Designing an antibody Fv against a grass PRORP repeat region

The target is the pentacotripeptide-repeat region of a PRORP domain-containing protein from Poaceae.

Target sequence: MDIVLRRMTELSCMPNVYSYNILLKGLCDENRSQEALELLHIMDDDRGGCPPNVVSYNTVIDGFFKEGDLDKAYSTYREMLDRRILPDVVTYTSIIAALCKTQAMDKAVERQVDQEKQAVQ

Starting Fv, with heavy chain (HC) and light chain (LC) each numbered sequentially: VH: QVQLQQSGAELVKPGASVKLSCTPSGFIFKFGIIQWVKQRPEQGLEWIGRIVLGLGQTKYDPKFQGKATITADTSSNTAYLQLSSLTSEDTAVYYCASQESPSQPQFGLAYWGQGTTVTVSS VL: DIEMTQSPSSLGVSVGEKVTMSCKSSQNLYNSKNQKNLLAWYQQKPGQSPKLLIYWASTRHSGVPDRFTGTGSGTDFTLTISSVKAEDLAVYYCQQDLQLPLTFGAGTKLELK

Computed backbone of the complex, before any changes:
């Protein structure tokens, strides 16, 4: 992972959202979702010039769910909403899949997801 | 808490180059941002540029394009500021600075190095 | 570039006085994403590095005494020291954190009468 990061920046060829999303996915696949969140915040800095999209947020949210960090997964989802990035089917599918694994949280989170799906459309 | 350790004072001749270092200690973010700031004697602060550690991505004030080169070594997490073609206008204290966390954007520059004095003598 | 204008350039004060200093930006510093005015204040004592006092125009950084208060919004900002102590004698800089290049005011020097 670190070798890929160095090569991409040395080429100066990856200042776009697709390149960042590849890095986010790679970090999350290595169970480094906290570092992926750091990178997401660098993307979101207007002074960095590469705003995250729905794929960026979905990747990090799913990464935290897979690592069992529900608090960070939900706080990242709240950031997504605060940035006015609309959740999509992939967002809700990830949340629902995590609910199936975490029964203690299932009803509270499921109720919240259902309310937000109704509010969206 | 983060401390930024800068390299020692430099006395250099006009036309030479110098390379200053800034090494974070304590907790280090993979994608932390190091800013470089110039302060001429009894004058204010000028932002030179910044680098994202881990990525090596840089941004510069246009005034410093061609004068300043910011790099980093990811193995040591050390940032460098190289100044080329030195003149008396480059005599200054050079600071590195950082925000508290990449996850707390735009919280100001919470951490400052001790500064490196560069003196360009004719 | 966003120009930052500080006034006055210097202030003579006595210990215990209330002081105010002004910082004006050439552009509105309000950021709608986080709903904050992205203006920071720094203190620099002779021979020392700058020290962050205030960020987001009015939020004190950790460990900064309550006598330091930042106010203002948009393009007009004020730093107030409610009762000056001898240790507060320094140069004070404002800085906009909205866009690159980051820019600083020329400073307000606080010194004893």
């Amino acid at each position: 992972m670190d070798i890929v990061l160095r090569r991409m920046t040395e080429l100066s060829c990856m200042p776009n959202v697709y390149s960042y999303n590849i890095l986010l996915k790679g970090l999350c696949d290595e169970n480094r979702s906290q570092e992926a969140l750091e990178l997401l915040h660098i993307m979101d800095d207007d002074r960095g010039g590469c705003p995250p999209n729905v794929v960026s947020y979905n990747t990090v949210i799913d990464g935290f769910f897979k690592e069992g960090d529900l608090d960070k997964a939900y706080s990242t989802y709240r950031e997504m909403l605060d940035r006015r990035i609309l959740p999509d089917v992939v967002t809700y599918t990830s949340i629902i899949a995590a609910l199936c694994k975490t029964q203690a949280m299932d009803k509270a989170v499921e109720r919240q997801v259902d309310q937000e799906k109704q509010a969206v459309q | 808490q983060v401390q930024l350790q800068q390299s020692g004072a430099e006395l250099v001749k006009p036309g030479a180059s110098v390379k200053l270092s800034c090494t974070p200690s304590g907790f280090i973010f993979k994608f932390g941002i190091i800013q470089w700031v110039k302060q001429r004697p009894e004058q204010g602060l000028e932002w030179i540029g910044r680098i994202v550690l881990g990525l090596g991505q840089t941004k510069y004030d246009p005034k410093f394009q061609g004068k300043a080169t910011i790099t980093a070594d990811t193995s040591s997490n050390t940032a460098y500021l190289q100044l080329s073609s030195l003149t008396s206008e480059d005599t200054a204290v050079y600071y590195c600075a950082s925000q508290e966390s990449p996850s707390q954007p735009q919280f100001g520059l919470a951490y400052w190095g001790q500064g490196t004095t560069v003196t360009v003598s004719s | 570039d966003i120009e930052m204008t500080q006034s006055p350039s210097s202030l003579g004060v006595s210990v215990g006085e209330k002081v105010t200093m002004s910082c004006k930006s050439s552009q509105n510093l309000y950021n709608s994403k986080n709903q904050k005015n992205l203006l920071a204040w720094y203190q620099q004592k002779p021979g020392q590095s700058p020290k962050l006092l205030i960020y987001w125009a009015s939020t004190r950084h950790s460990g900064v005494p309550d006598r330091f208060t930042g106010t203002g919004s948009g393009t007009d900002f004020t730093l107030t020291i409610s009762s000056v102590k001898a240790e507060d004698l320094a140069v004070y800089y404002c800085q906009q954190d909205l866009q690159l290049p980051l820019t600083f005011g020329a400073g307000t020097k606080l010194e004893l009468k």

Every structure and binding outcome here comes from computation, and nothing has been measured.

We begin in CDR-H3. With HC P102K introduced, the predicted affinity for the target falls. HC Pro102 rests against target Glu38, and you might expect a lysine to pair with that acid, but it finds no lasting partner. LC Lys33 also loses its hydrogen bond to the backbone of target Asp44. Proline may be helping to shape the loop, and the starting design remains the current lead.

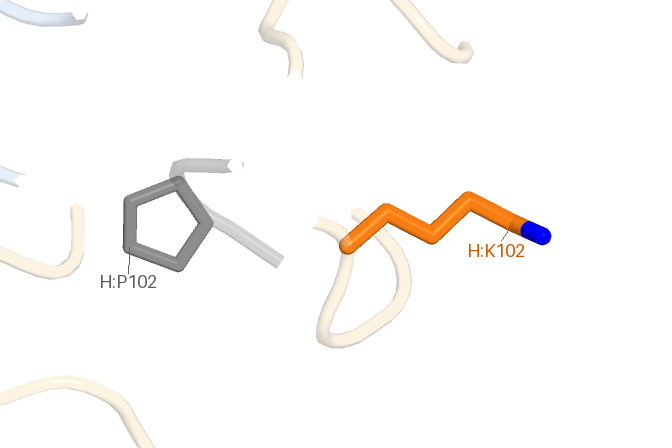
HC P102K, with the old binder laid onto the new pose, the old side chain gray and the new one orange; target residues, blue in close-ups, are too distant to appear here. The close-ups each come from a single predicted structure, whose polar contacts are dashed; the discussion ignores those that don't recur across predictions.

Next comes LC D97A, in CDR-L3, and predicted binding worsens. The aspartate holds target Arg47 through a salt bridge and a backbone hydrogen bond. Alanine, short and uncharged, only grazes that arginine, so the lost pairing is the likely cost.

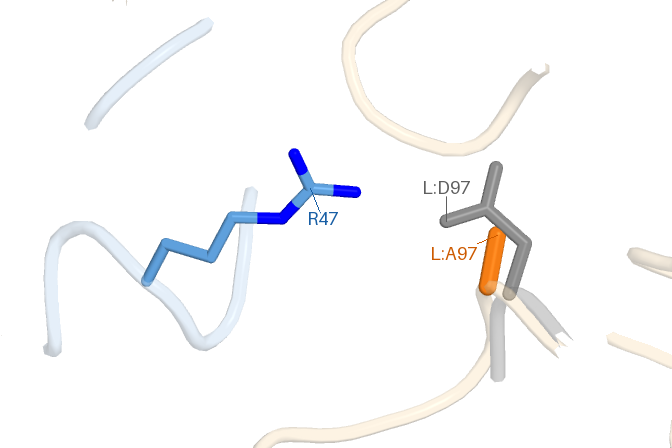
LC D97A beside target Arg47.

With HC R50L in place, the binder is predicted to underperform the current lead. In CDR-H2, HC Arg50 hardly reaches target Arg47, whereas leucine settles against it, as does HC Ile33. But HC Lys30 and Phe31 lose their backbone hydrogen bonds to target Glu38. Closer packing at one end of the site may be loosening the other.

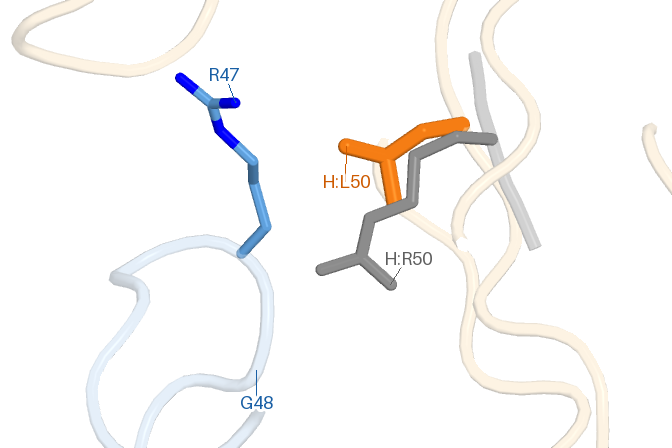
HC R50L with target Arg47 and Gly48.

The computed call for HC Q106R is a gain in binding. This CDR-H3 glutamine simply lies against target Arg47. Arginine keeps that contact and adds salt bridges to target Asp45 and Asp46 in the same loop. Those attractions seem to outweigh both the nearby positive charge and some losses elsewhere, including the bridge from LC Lys33 to target Asp46. This design becomes the current lead.

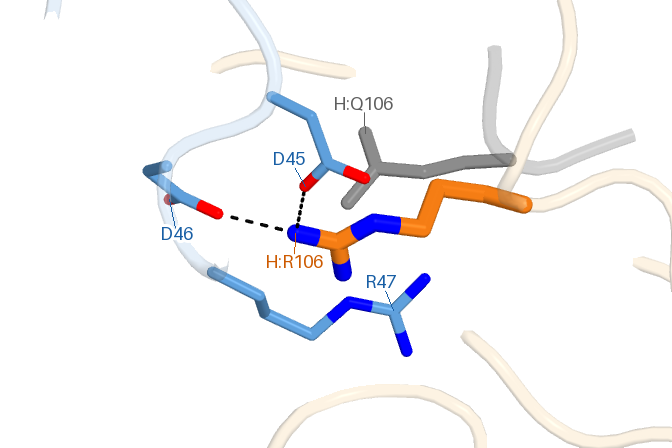
HC Q106R with target Asp45, Asp46 and Arg47.

A quick look at LC L100Q: it seems to hurt predicted binding badly. The CDR-L3 leucine lies against target Arg47, and with glutamine the binder can no longer be placed reliably, so we have no new contacts to read. An arginine has a hydrocarbon stem as well as a charged tip, and this one plausibly needs a nonpolar neighbor.

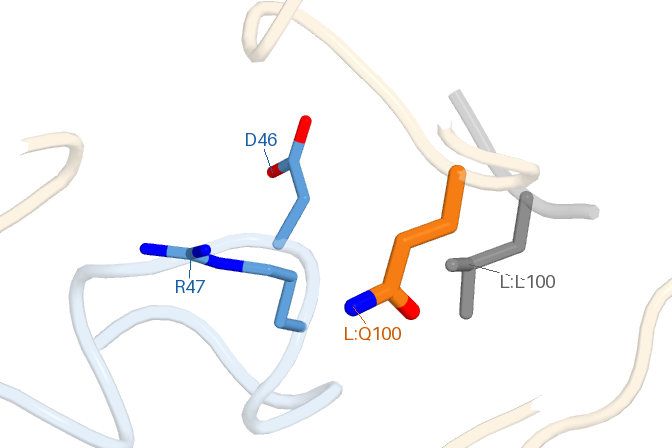
LC L100Q near target Asp46 and Arg47.

In the predictions, HC R50I appears to compromise binding. HC Arg50 only skims target Arg47 and Gly48, while isoleucine presses against Arg47. The contacts do not explain the decline, but both hydrophobic replacements here have added packing and fared worse.

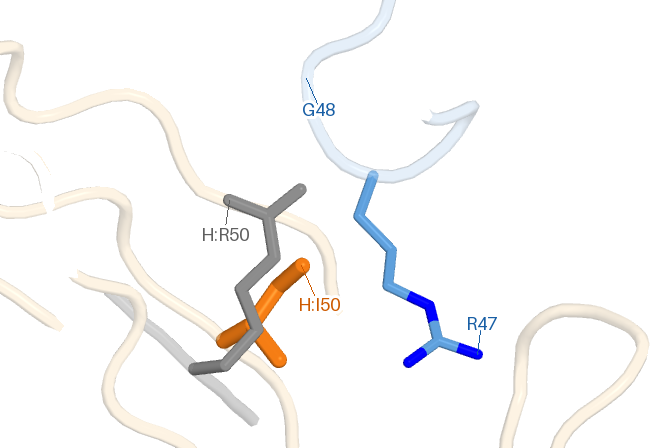
HC R50I with target Arg47 and Gly48.

With HC R106V introduced, the modelled affinity falls. Valine gives up the salt bridges to target Asp45 and Asp46 and scarcely reaches Arg47, while HC Ser103 loses its hydrogen bond to target His41. LC Lys33 recovers its bridge to target Asp46, apparently without making up the difference. That supports the case for a long, positive side chain at HC 106.

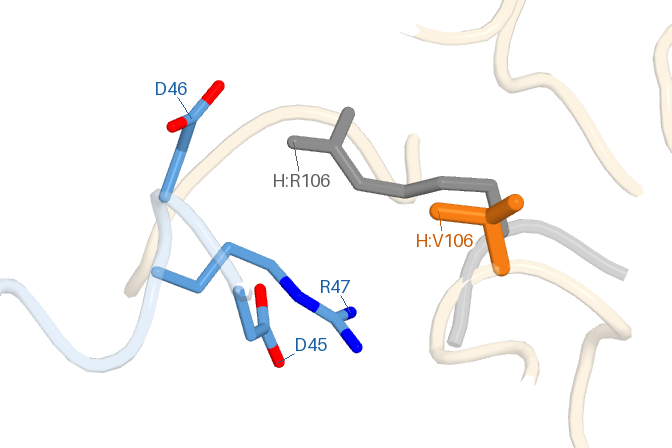
HC R106V with target Asp45, Asp46 and Arg47.

Now we take HC G56I + HC S103F + LC L100M together, and predicted binding worsens. HC Ile56 leans on target Thr9, which glycine hardly reached. HC Phe103 spreads across target Leu37, Glu38 and His41, but lacks the serine's hydrogen bond to His41. LC Met100 lies against target Arg47, as leucine did. So broader packing is no guarantee of improvement, and we cannot tell which mutation is responsible.

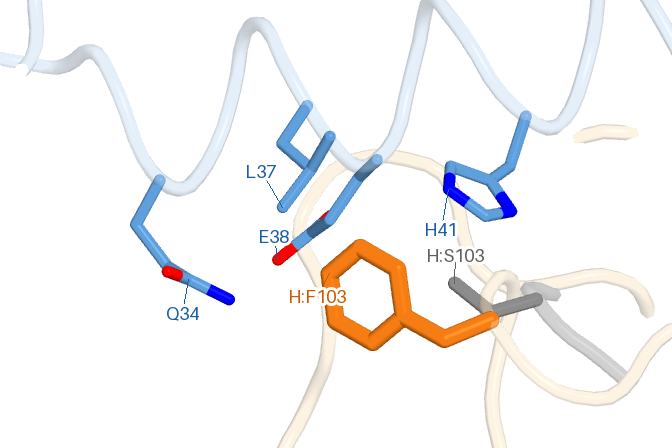
HC S103F with target Gln34, Leu37, Glu38 and His41.

With HC L55S + HC P105A + LC D97H in place, the binder is predicted to fall far behind the current lead. No dependable pose emerges, so consider what the old residues do. HC Leu55 sits against target Tyr20 and Leu39 and makes a backbone hydrogen bond to Thr9. HC Pro105 rests on target Asp45, and LC Asp97 pairs with target Arg47. Hydrophobic bulk and a negative charge disappear together, and either loss could matter.

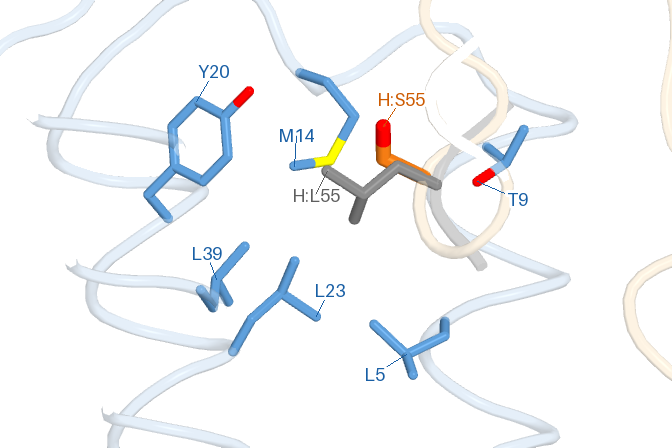
HC L55S, with the variant laid onto the earlier design's pose, among target Leu5, Thr9, Met14, Tyr20, Leu23 and Leu39.

The computed call for HC F31N + HC R106G + LC D97Y is a large loss, with no trustworthy arrangement of the complex. In the current lead, HC Phe31 of CDR-H1 nestles against Leu27, Glu35 and Leu39 on the target's helices. Asparagine is smaller and polar, and the other mutations remove the charges that pair with target Asp45, Asp46 and Arg47. Both ends of the interface probably suffer.

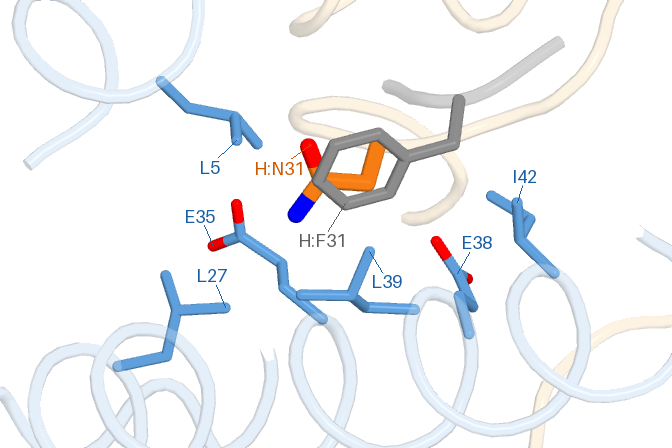
HC F31N among target Leu5, Leu27, Glu35, Glu38, Leu39 and Ile42.

A quick look at HC K30T: it seems to help predicted binding. This CDR-H1 lysine forms a salt bridge with target Asp2 and lies along Glu35, but it also sits near the positive Arg32. Threonine gives up the bridge, keeps the packing and adds a hydrogen bond to target Glu35, while HC Phe29 regains contact with target Glu38. A small, neutral hydrogen bond donor may suit these mixed charges better. The current lead now carries HC K30T + HC Q106R.

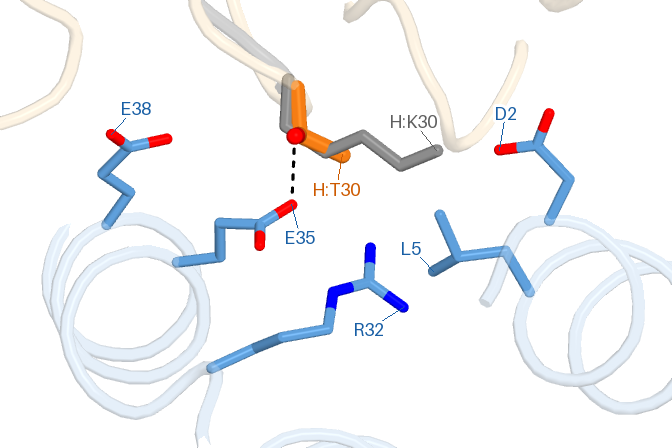
HC K30T with target Asp2, Leu5, Arg32, Glu35 and Glu38.

In the predictions, HC F31L appears to compromise binding severely. The phenylalanine is surrounded by target Leu5, Leu27, Glu35, Leu39 and Ile42, and with leucine the binder has no convincing placement. Because this is a lone mutation and leucine is still hydrophobic, we can infer that the pocket needs the ring's size and shape too.

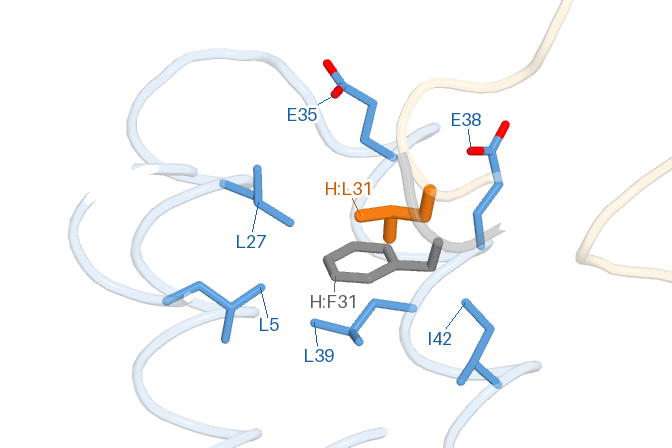
HC F31L among target Leu5, Leu27, Glu35, Glu38, Leu39 and Ile42.

With HC R106E + LC D97Y + LC L98W introduced, the modelled affinity falls steeply, and the pose becomes uncertain. Glutamate would put a negative charge where HC Arg106 pairs with target Asp45 and Asp46. Tyrosine removes the acid that holds target Arg47, and tryptophan adds bulk where LC Leu98 only brushes that arginine. Mismatched charge is a reasonable explanation, though the effects cannot be separated.

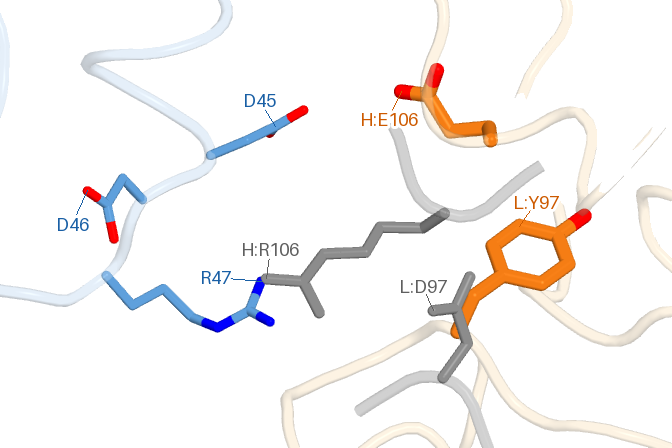
HC R106E + LC D97Y with target Asp45, Asp46 and Arg47.

We turn to HC F31Y + HC K59Y + LC D97Y, where predicted binding worsens greatly and leaves no reliable contacts to inspect. HC Tyr31 would bring a hydroxyl into the largely hydrophobic pocket that phenylalanine fills. HC Lys59 has only glancing contact with target Arg47 and Gly48 to lose. Since LC Asp97 is gone as well, we cannot pin the result on the hydroxyl.

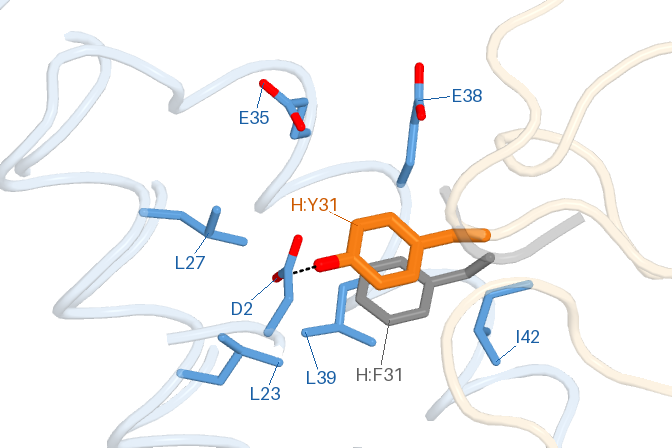
HC F31Y among target Asp2, Leu23, Leu27, Glu35, Glu38, Leu39 and Ile42.

With HC G54A + HC L55K + LC D97Y in place, the binder is expected to trail the current lead by a wide margin, and its position is unresolved. HC Gly54 lies at the edge of target Thr9, and alanine could restrict the loop there. Lysine would put a charge where HC Leu55 meets target Leu39. And once again, target Arg47 loses its acidic partner, which may account for part of the drop.

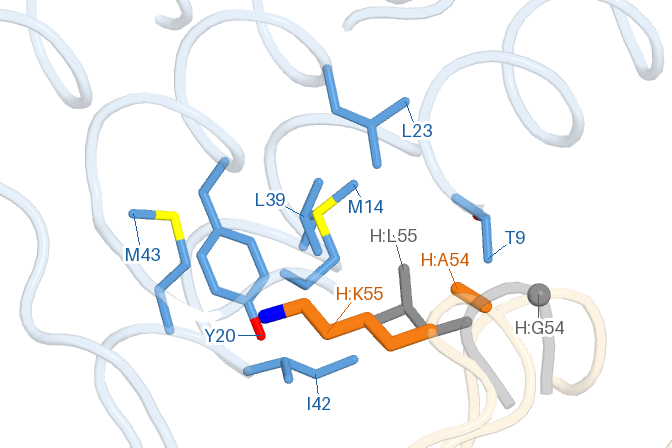
HC L55K + HC G54A, with the variant laid onto the earlier design's pose, near target Thr9, Met14, Tyr20, Leu23, Leu39, Ile42 and Met43.

The computed call for HC Q99A + HC P105L + LC N34D is a gain. In the current lead, none of these positions keeps a steady hold on the target. Now HC Leu105 rests against target Asp45, and LC Asp34 in CDR-L1 forms a salt bridge with target Arg83, while HC Ala99 still has no lasting partner. HC Arg50 also gains a bridge to target Asp45, though it comes near the positive Arg47, and HC Ser103 loses its hydrogen bond to target His41. The new pairings and packing plausibly help, but the credit belongs to the set, and all three mutations are kept.

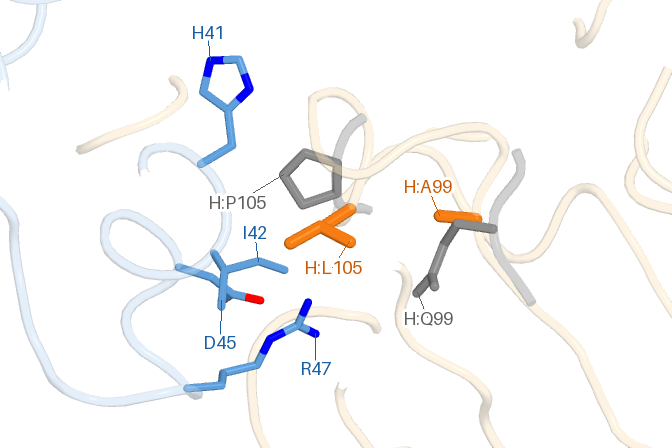
HC P105L + HC Q99A with target His41, Ile42, Asp45 and Arg47.

That gives us the best design overall, HC K30T + HC Q99A + HC P105L + HC Q106R + LC N34D. It is predicted to bind far better than the starting Fv, and its interface is modelled with confidence.

Final sequence: VH: QVQLQQSGAELVKPGASVKLSCTPSGFIFTFGIIQWVKQRPEQGLEWIGRIVLGLGQTKYDPKFQGKATITADTSSNTAYLQLSSLTSEDTAVYYCASAESPSQLRFGLAYWGQGTTVTVSS VL: DIEMTQSPSSLGVSVGEKVTMSCKSSQNLYNSKDQKNLLAWYQQKPGQSPKLLIYWASTRHSGVPDRFTGTGSGTDFTLTISSVKAEDLAVYYCQQDLQLPLTFGAGTKLELK

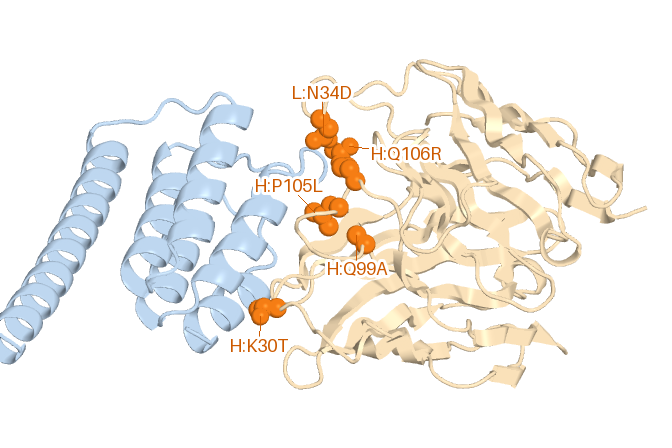
The whole final complex, with the target pale blue, the binder pale orange and the side chains that differ from the start as orange spheres.

So what does this target want from a binder? On its helices, the predictions favor phenylalanine at HC 31, filling the pocket around target Leu27 and Leu39, and a small, polar threonine at HC 30, bonded to target Glu35. They also favor keeping HC Pro102 against target Glu38.

On its loop, they favor matched charges with nonpolar support. Target Arg47 is best served by aspartate at LC 97 and leucine at LC 100, and the acidic patch around target Asp45 by arginines at HC 106 and HC 50. Aspartate at LC 34 facing target Arg83, leucine at HC 105 and alanine at HC 99 are supported only as a group.

The predictions argue against shrinking HC Phe31, making LC Leu100 polar, or removing the charge at LC 97, HC 106 or HC 50. They also caution against adding hydrophobic contact for its own sake, since several designs here gain packing and still lose predicted binding.